Nanobody variants against a Planctomycetia carboxypeptidase regulatory-like domain-containing protein

The surface this nanobody covers is a patch of strands and neighbouring loops on a carboxypeptidase regulatory-like domain-containing protein from Planctomycetia. Hydrophobic side chains lie among charged ones, and one loop is rich in proline. All structures here are models, and whether binding rises or falls is a computed prediction that no measurement has checked.

Target sequence: MTSCKYNPGLLSLLAILAVSALGCAEEDYGDLGKVTGVVTMDGQPYPGAMITFTPSEGRPSKGITDQSGNYELIYIRDTKGAEPGQHRVMITTVPPDQPDNYSGPKFKDPIPSKYNLRSELTENVVLGPNEFNFDLKK

Starting nanobody: QLQLVESGGGLVQAGGSMRLSCAASGTIDDYLMGWHRQAPGKQRELVAKIFYRYTLYDDSVKGRFTISRDNTKNTVYLQMNSLKVEDTAVYYCAAVDVDNLKLTYWGQGTQVTVSS

Predicted complex (target, then binder):
Amino acid sequence: MTSCKYNPGLLSLLAILAVSALGCAEEDYGDLGKVTGVVTMDGQPYPGAMITFTPSEGRPSKGITDQSGNYELIYIRDTKGAEPGQHRVMITTVPPDQPDNYSGPKFKDPIPSKYNLRSELTENVVLGPNEFNFDLKK
Amino acid sequence: QLQLVESGGGLVQAGGSMRLSCAASGTIDDYLMGWHRQAPGKQRELVAKIFYRYTLYDDSVKGRFTISRDNTKNTVYLQMNSLKVEDTAVYYCAAVDVDNLKLTYWGQGTQVTVSS
Repeated sequence: MTSCKYNPGLLSLLAILAVSALGCAEEDYGDLGKVTGVVTMDGQPYPGAMITFTPSEGRPSKGITDQSGNYELIYIRDTKGAEPGQHRVMITTVPPDQPDNYSGPKFKDPIPSKYNLRSELTENVVLGPNEFNFDLKK
Repeated sequence: QLQLVESGGGLVQAGGSMRLSCAASGTIDDYLMGWHRQAPGKQRELVAKIFYRYTLYDDSVKGRFTISRDNTKNTVYLQMNSLKVEDTAVYYCAAVDVDNLKLTYWGQGTQVTVSS
């Protein structure tokens, strides 16, 4: 796996154009597609959503949205990405932790079932970069 | 069955720093890892969570605490800076199975005491 970091401060703008034609490659994902995106709920960033891409055969890839609603899929261990092909996409909320003696209301996921356990979402992952954004409607 | 063991707690002066470690008995790749704390007479409350680059902090610790993980060592860390007396608690490591978000494993806890 290679990553390319390039500091153009030592080169002119004209030399940067020539070097960039020769030099930087995206991080190598091997046989996986890079998958990133944003989840919003009614147009607002939705942090703490678990995104699961499940292929018809093979290993699912997972991510969790950050405070800006951004996610990146992880395949296994330190390997990023998802297998190429069609995926069913399930989006669930990571429930809050509650103490053992909690007696208040049980957590109810705000994400509607059509994106959640009964998801109708699908996406096709290709080799190279993929950006899939989800604007969920209550 | 994942087992979690916390270490690194102890006595520290207010304004000081401390780093907690949580060693897992197996891979943590597919776990949402976290730290919780329980002060005397209070309920256990979330401090921080981590899943790869996703992090979440309780507002009371933002900017002072940093959660991190090392999957090759199956270990999660909590770096605590600018400690306050109100940070005194037993700190627990937790692991949530991301394939079954109702399943949580807990450690035994490590005491952190911040003196004025």

Numbering runs sequentially along each chain, without an antibody scheme. Each mutant is compared with the parent, meaning the best design up to that point.

D99R, in CDR3, is predicted to diminish binding. The binder's Asp99 forms a salt bridge with target Lys62, so arginine would put one positive charge near another. Repulsion is plausible, but the mutant cannot be placed reliably enough to show it.

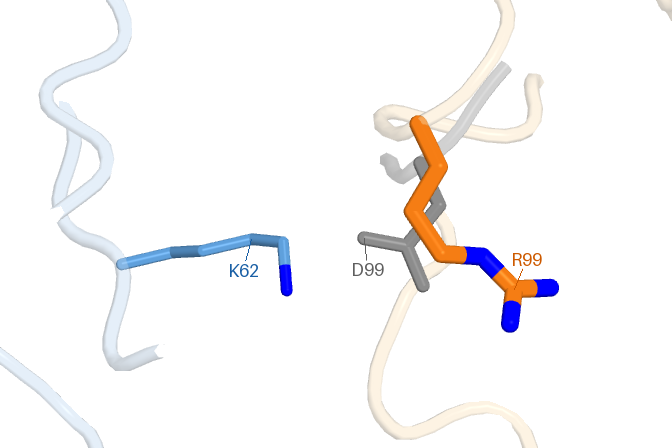
The D99R swap beside target Lys62, with the old side chain in gray, the new one in orange and the target in blue. In every panel, a dashed line is a polar contact in that particular model; the text counts only contacts that most of the models share.

Y54I, in CDR2, leaves predicted binding about the same. Tyrosine lies against target Ile64, Thr65 and Asp66, while isoleucine keeps only Asp66. New contacts may compensate: binder Arg44 and Leu56 meet target Pro99 and Asp66, respectively, and the backbone of binder Tyr57 hydrogen-bonds to target Gln67. The starting design remains the parent.

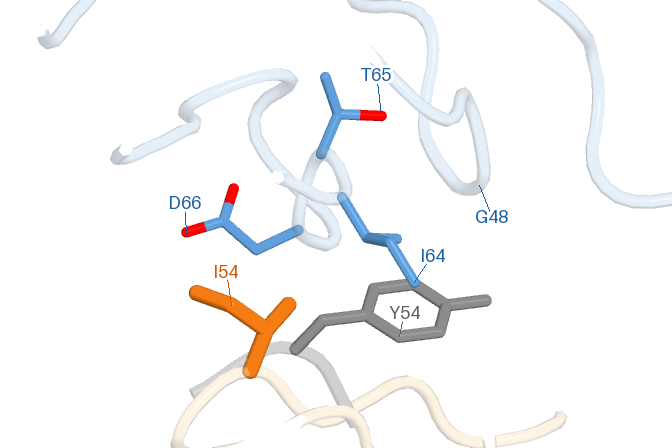
Y54I with target Ile64, Thr65 and Asp66.

Together, L32I/D99N are predicted to boost binding. In CDR1, Ile32 keeps leucine's contacts with target Ile64 and Val94 and adds Met50. In CDR3, Asn99 gives up the salt bridge and only grazes target Lys62. A better hydrophobic fit may outweigh the lost charge pair, though neither swap is tested alone. Both are carried forward.

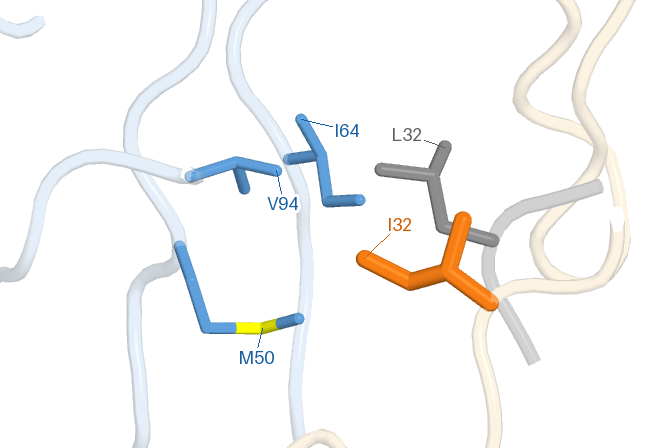
L32I among target Met50, Ile64 and Val94.

On this new parent, Y54L is expected to diminish binding and is dropped. Tyrosine here touches only target Ile64, and leucine adds Gly63. Elsewhere, binder Tyr57 and Lys62 reach target Gln67, and binder Leu101 meets target Met50. These added contacts do not explain the decline.

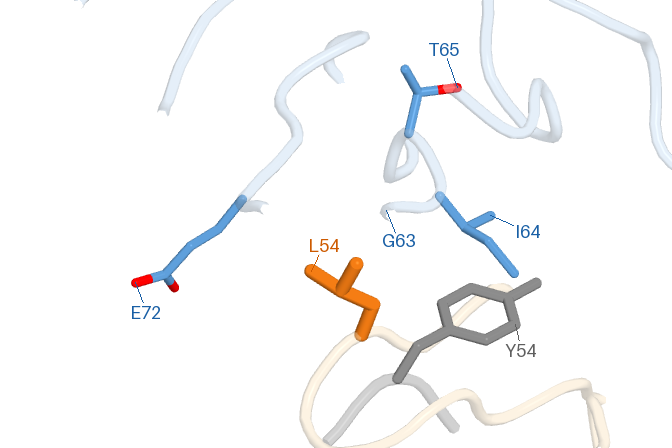
Y54L near target Gly63, Ile64, Thr65 and Glu72.

The CDR2 swap Y52R is predicted to diminish binding greatly. The parent's Tyr52 rests on target Ile74 and Arg77, whereas the mutant yields no dependable model of the complex. Losing the ring and bringing a positive charge toward Arg77 could both hurt, and tyrosine stays.

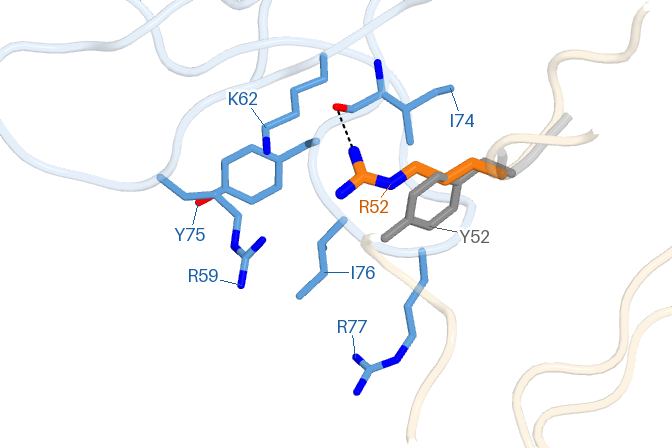
Y52R with target residues including Lys62, Ile74 and Arg77.

F51Y, next door in CDR2, makes little difference to predicted binding. Phenylalanine contacts target Lys62 and Ile64, and tyrosine retains Ile64 alone. The added hydroxyl seems tolerated but gains no hydrogen bond to the target, and the parent stands.

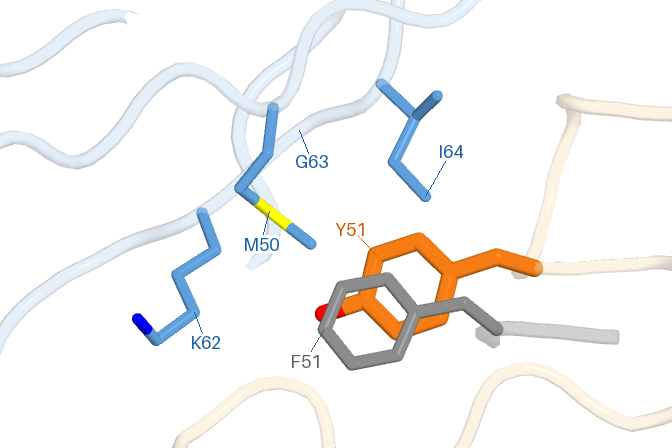
F51Y beside target Met50, Lys62, Gly63 and Ile64.

A large boost in binding is predicted for Y54T, which becomes the parent. Threonine keeps tyrosine's contact with target Ile64 and adds Asp66. Binder Phe51 also gains target Gly63 and Ile74, and binder Leu56 gains Asp66. The smaller side chain may let CDR2 settle closer to the strands. Since isoleucine is neutral and leucine unfavourable, removing the ring is apparently not enough, and threonine's compactness and polarity may both matter.

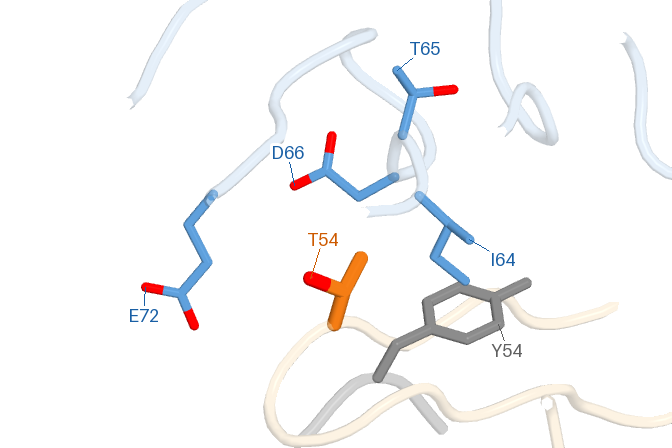
Y54T with target Ile64, Thr65, Asp66 and Glu72.

With D29Y in CDR1, predicted binding holds steady. Aspartate makes a salt bridge to target Arg77, while tyrosine lies against Arg77 and Asp78. Binder Tyr52 loses its hold on target Arg77 but meets Lys80, binder Asp30 loses its salt bridge to target Arg59, and binder Asn99 gains a hydrogen bond to target Lys62. The changes seem to cancel, and the swap is not kept.

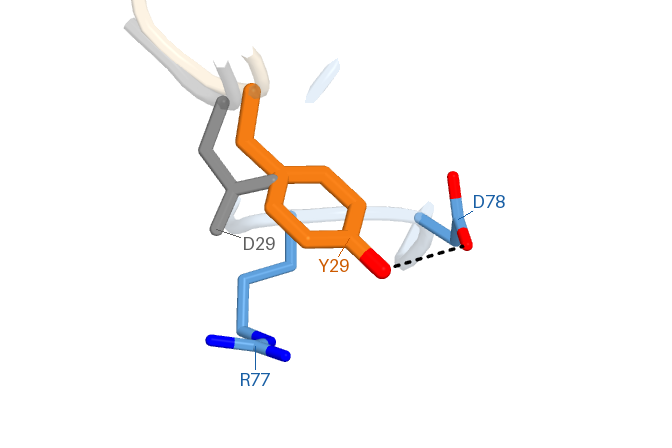
D29Y next to target Arg77 and Asp78.

Y52S is predicted to diminish binding and is set aside. Serine still touches target Ile74 but lacks tyrosine's packing against Arg77 and its hydrogen bond to that residue's backbone. The salt bridge from binder Arg53 to target Glu72 also goes. Serine is probably too short to span this site.

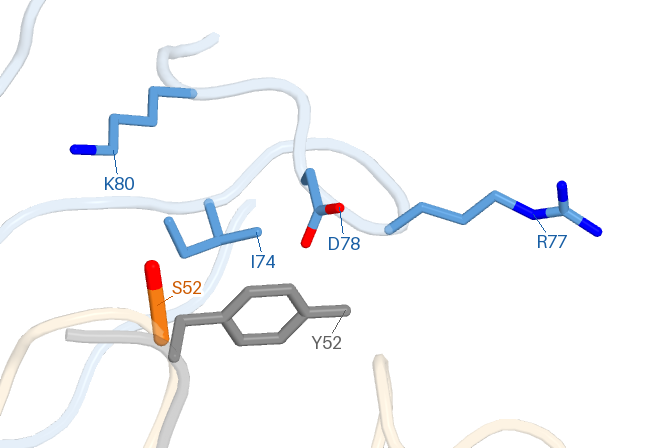
Y52S with target Ile74, Arg77, Asp78 and Lys80.

The double swap F51W/Y52G is expected to diminish binding, so the parent is unchanged. Binder Trp51 keeps phenylalanine's contacts with target Lys62, Gly63, Ile64 and Ile74 and adds a hydrogen bond to the Lys62 backbone. Binder Gly52, however, loses target Arg77 and scarcely reaches Ile74. That loss may outweigh new packing elsewhere on target Met50 and Val94, but this mutant cannot separate the two swaps.

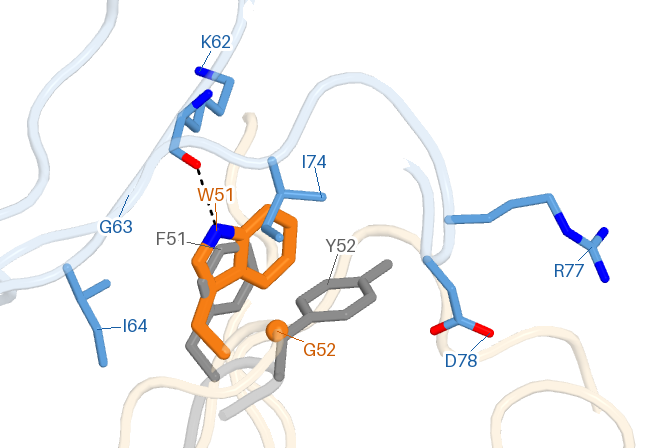
F51W/Y52G with target Lys62, Gly63, Ile64, Ile74, Arg77 and Asp78.

Y52W/T104L is predicted to boost binding, and both swaps join the parent. Binder Trp52 preserves tyrosine's contacts, including the backbone hydrogen bond, and extends to target Asp78. In CDR3, Leu104 touches target Asp97, as threonine does, and adds Gln98. Binder Lys49 gains a salt bridge to target Asp97 and binder Asn99 a hydrogen bond to target Lys62, while binder Asp30 and Asn71 lose polar links to target Arg59 and Asp78. Broader coverage of the target's loops may explain the gain, although the share of each swap is unknown.

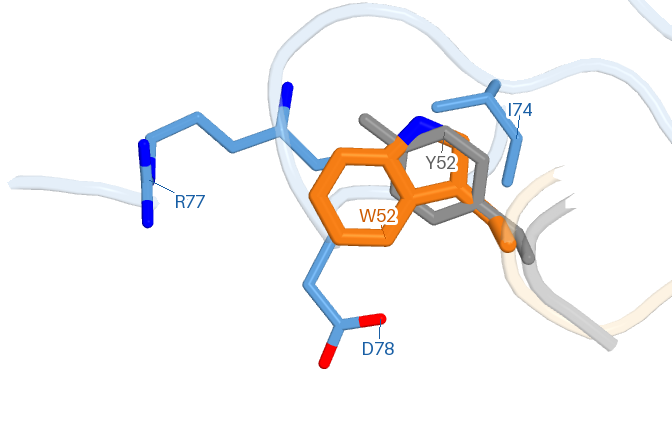
Y52W beside target Ile74, Arg77 and Asp78.

Made alone on this parent, F51W is predicted to diminish binding. Phenylalanine contacts target Gly63, Ile64 and Ile74, but tryptophan keeps only Ile64, and binder Val98 and Asn99 lose their hydrogen bonds to target Lys62. The larger ring may fit poorly next to the binder's Trp52. Phenylalanine is retained.

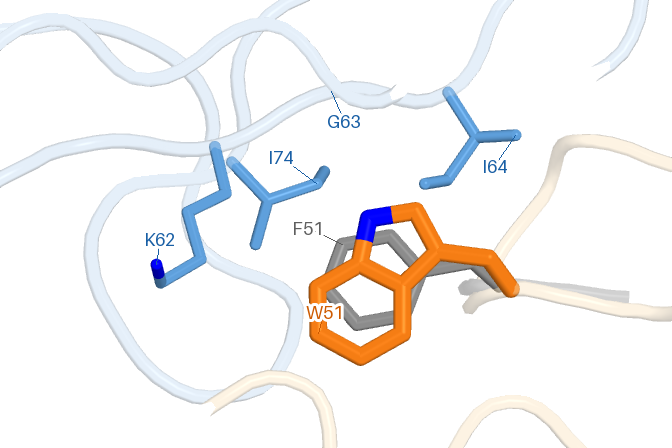
F51W with target Lys62, Gly63, Ile64 and Ile74.

No clear change in binding is predicted for the CDR3 pair L101I/L104S, which is not carried forward. Binder Ile101 touches target Met50 and Pro95 just as leucine does. Binder Ser104 loses target Gln98 and only brushes Asp97. Unless the swaps offset each other, this suggests that packing by Leu104 contributes little.

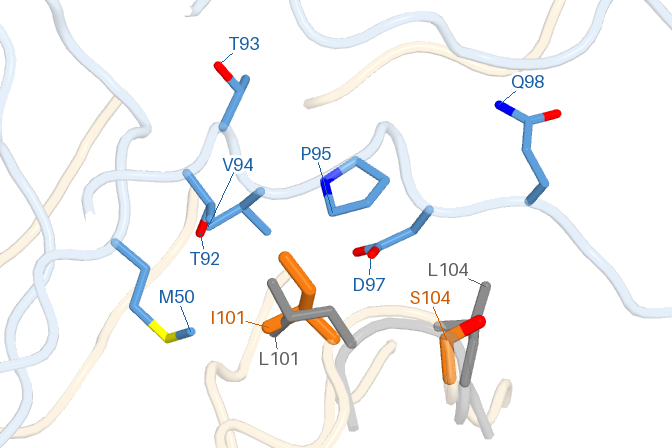
L101I/L104S with target residues including Met50, Pro95, Asp97 and Gln98.

V96R, also in CDR3, is predicted to boost binding and is kept. Valine hardly reaches target Asp97. Arginine forms a salt bridge with it, lies against target Pro95 and hydrogen-bonds to the backbone of Pro95 and Pro96, while binder Lys49 gives up its own bridge to Asp97. A long, positive side chain with several hydrogen-bond donors seems well matched to this loop's acid and carbonyl oxygens.

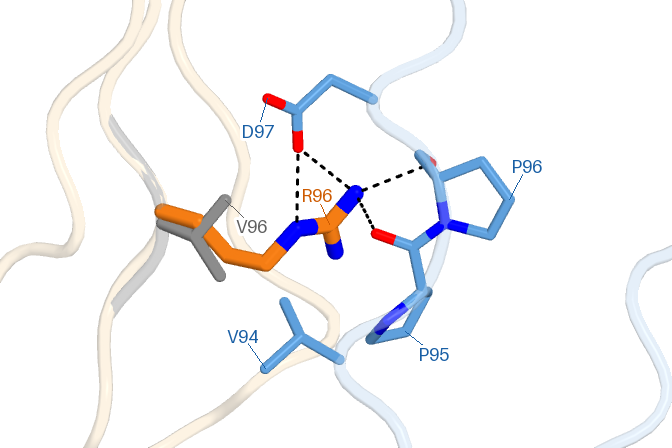
V96R alongside target Val94, Pro95, Pro96 and Asp97.

K49H/T54L, in CDR2, is expected to diminish binding sharply and is discarded. Binder Lys49 only skims target Val94, Pro95 and Asp97, whereas histidine hydrogen-bonds to Asp97. Binder Leu54 trades threonine's contacts with target Ile64 and Asp66 for Gly63. Binder Phe51 loses target Gly63, and the hydrogen bonds from binder Trp52 and Val98 to target Arg77 and Lys62 disappear. Leucine may displace CDR2, in keeping with its earlier poor showing here, but histidine could share the blame.

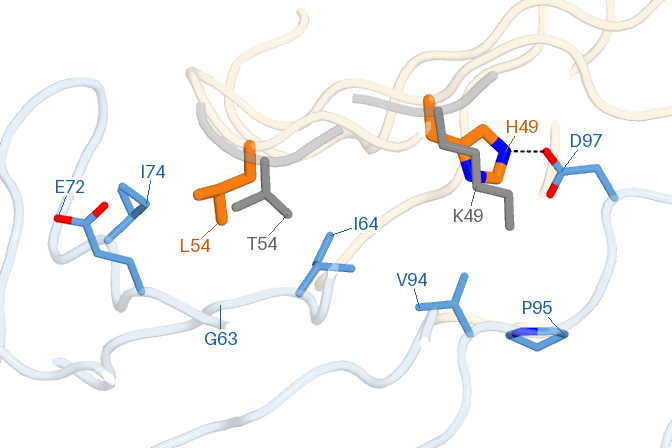
K49H/T54L with target residues including Gly63, Ile64, Val94, Pro95 and Asp97.

The best design overall carries L32I/Y52W/Y54T/V96R/D99N/T104L. It is predicted to bind far better than the start, and its interface is modelled with confidence.

Final nanobody: QLQLVESGGGLVQAGGSMRLSCAASGTIDDYIMGWHRQAPGKQRELVAKIFWRTTLYDDSVKGRFTISRDNTKNTVYLQMNSLKVEDTAVYYCAARDVNNLKLLYWGQGTQVTVSS

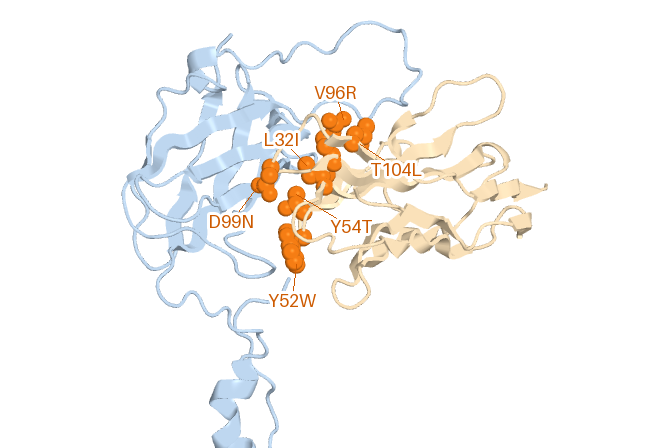
The whole final complex, with the target pale blue, the binder pale orange and side chains that differ from the start as orange spheres.

Against this target, the predictions favour a CDR2 that fits closely over the strands around target Ile64 and Ile74. On the binder, that means a single aromatic ring at 51, a large aromatic at 52 that reaches target Arg77 and its backbone, and a compact threonine at 54. They also favour arginine at binder position 96 to engage the target's Pro95 to Asp97 loop. Aliphatic side chains at binder positions 32, 98 and 101 cover the hydrophobic surface formed by target Met50, Ile64, Val94 and Pro95. Binder positions 29 and 104 appear more forgiving, and neutral asparagine serves at 99. The predictions disfavour arginine at 52 or 99, where the binder faces positive target residues, as well as very small residues at 52, tryptophan at 51 and leucine at 54.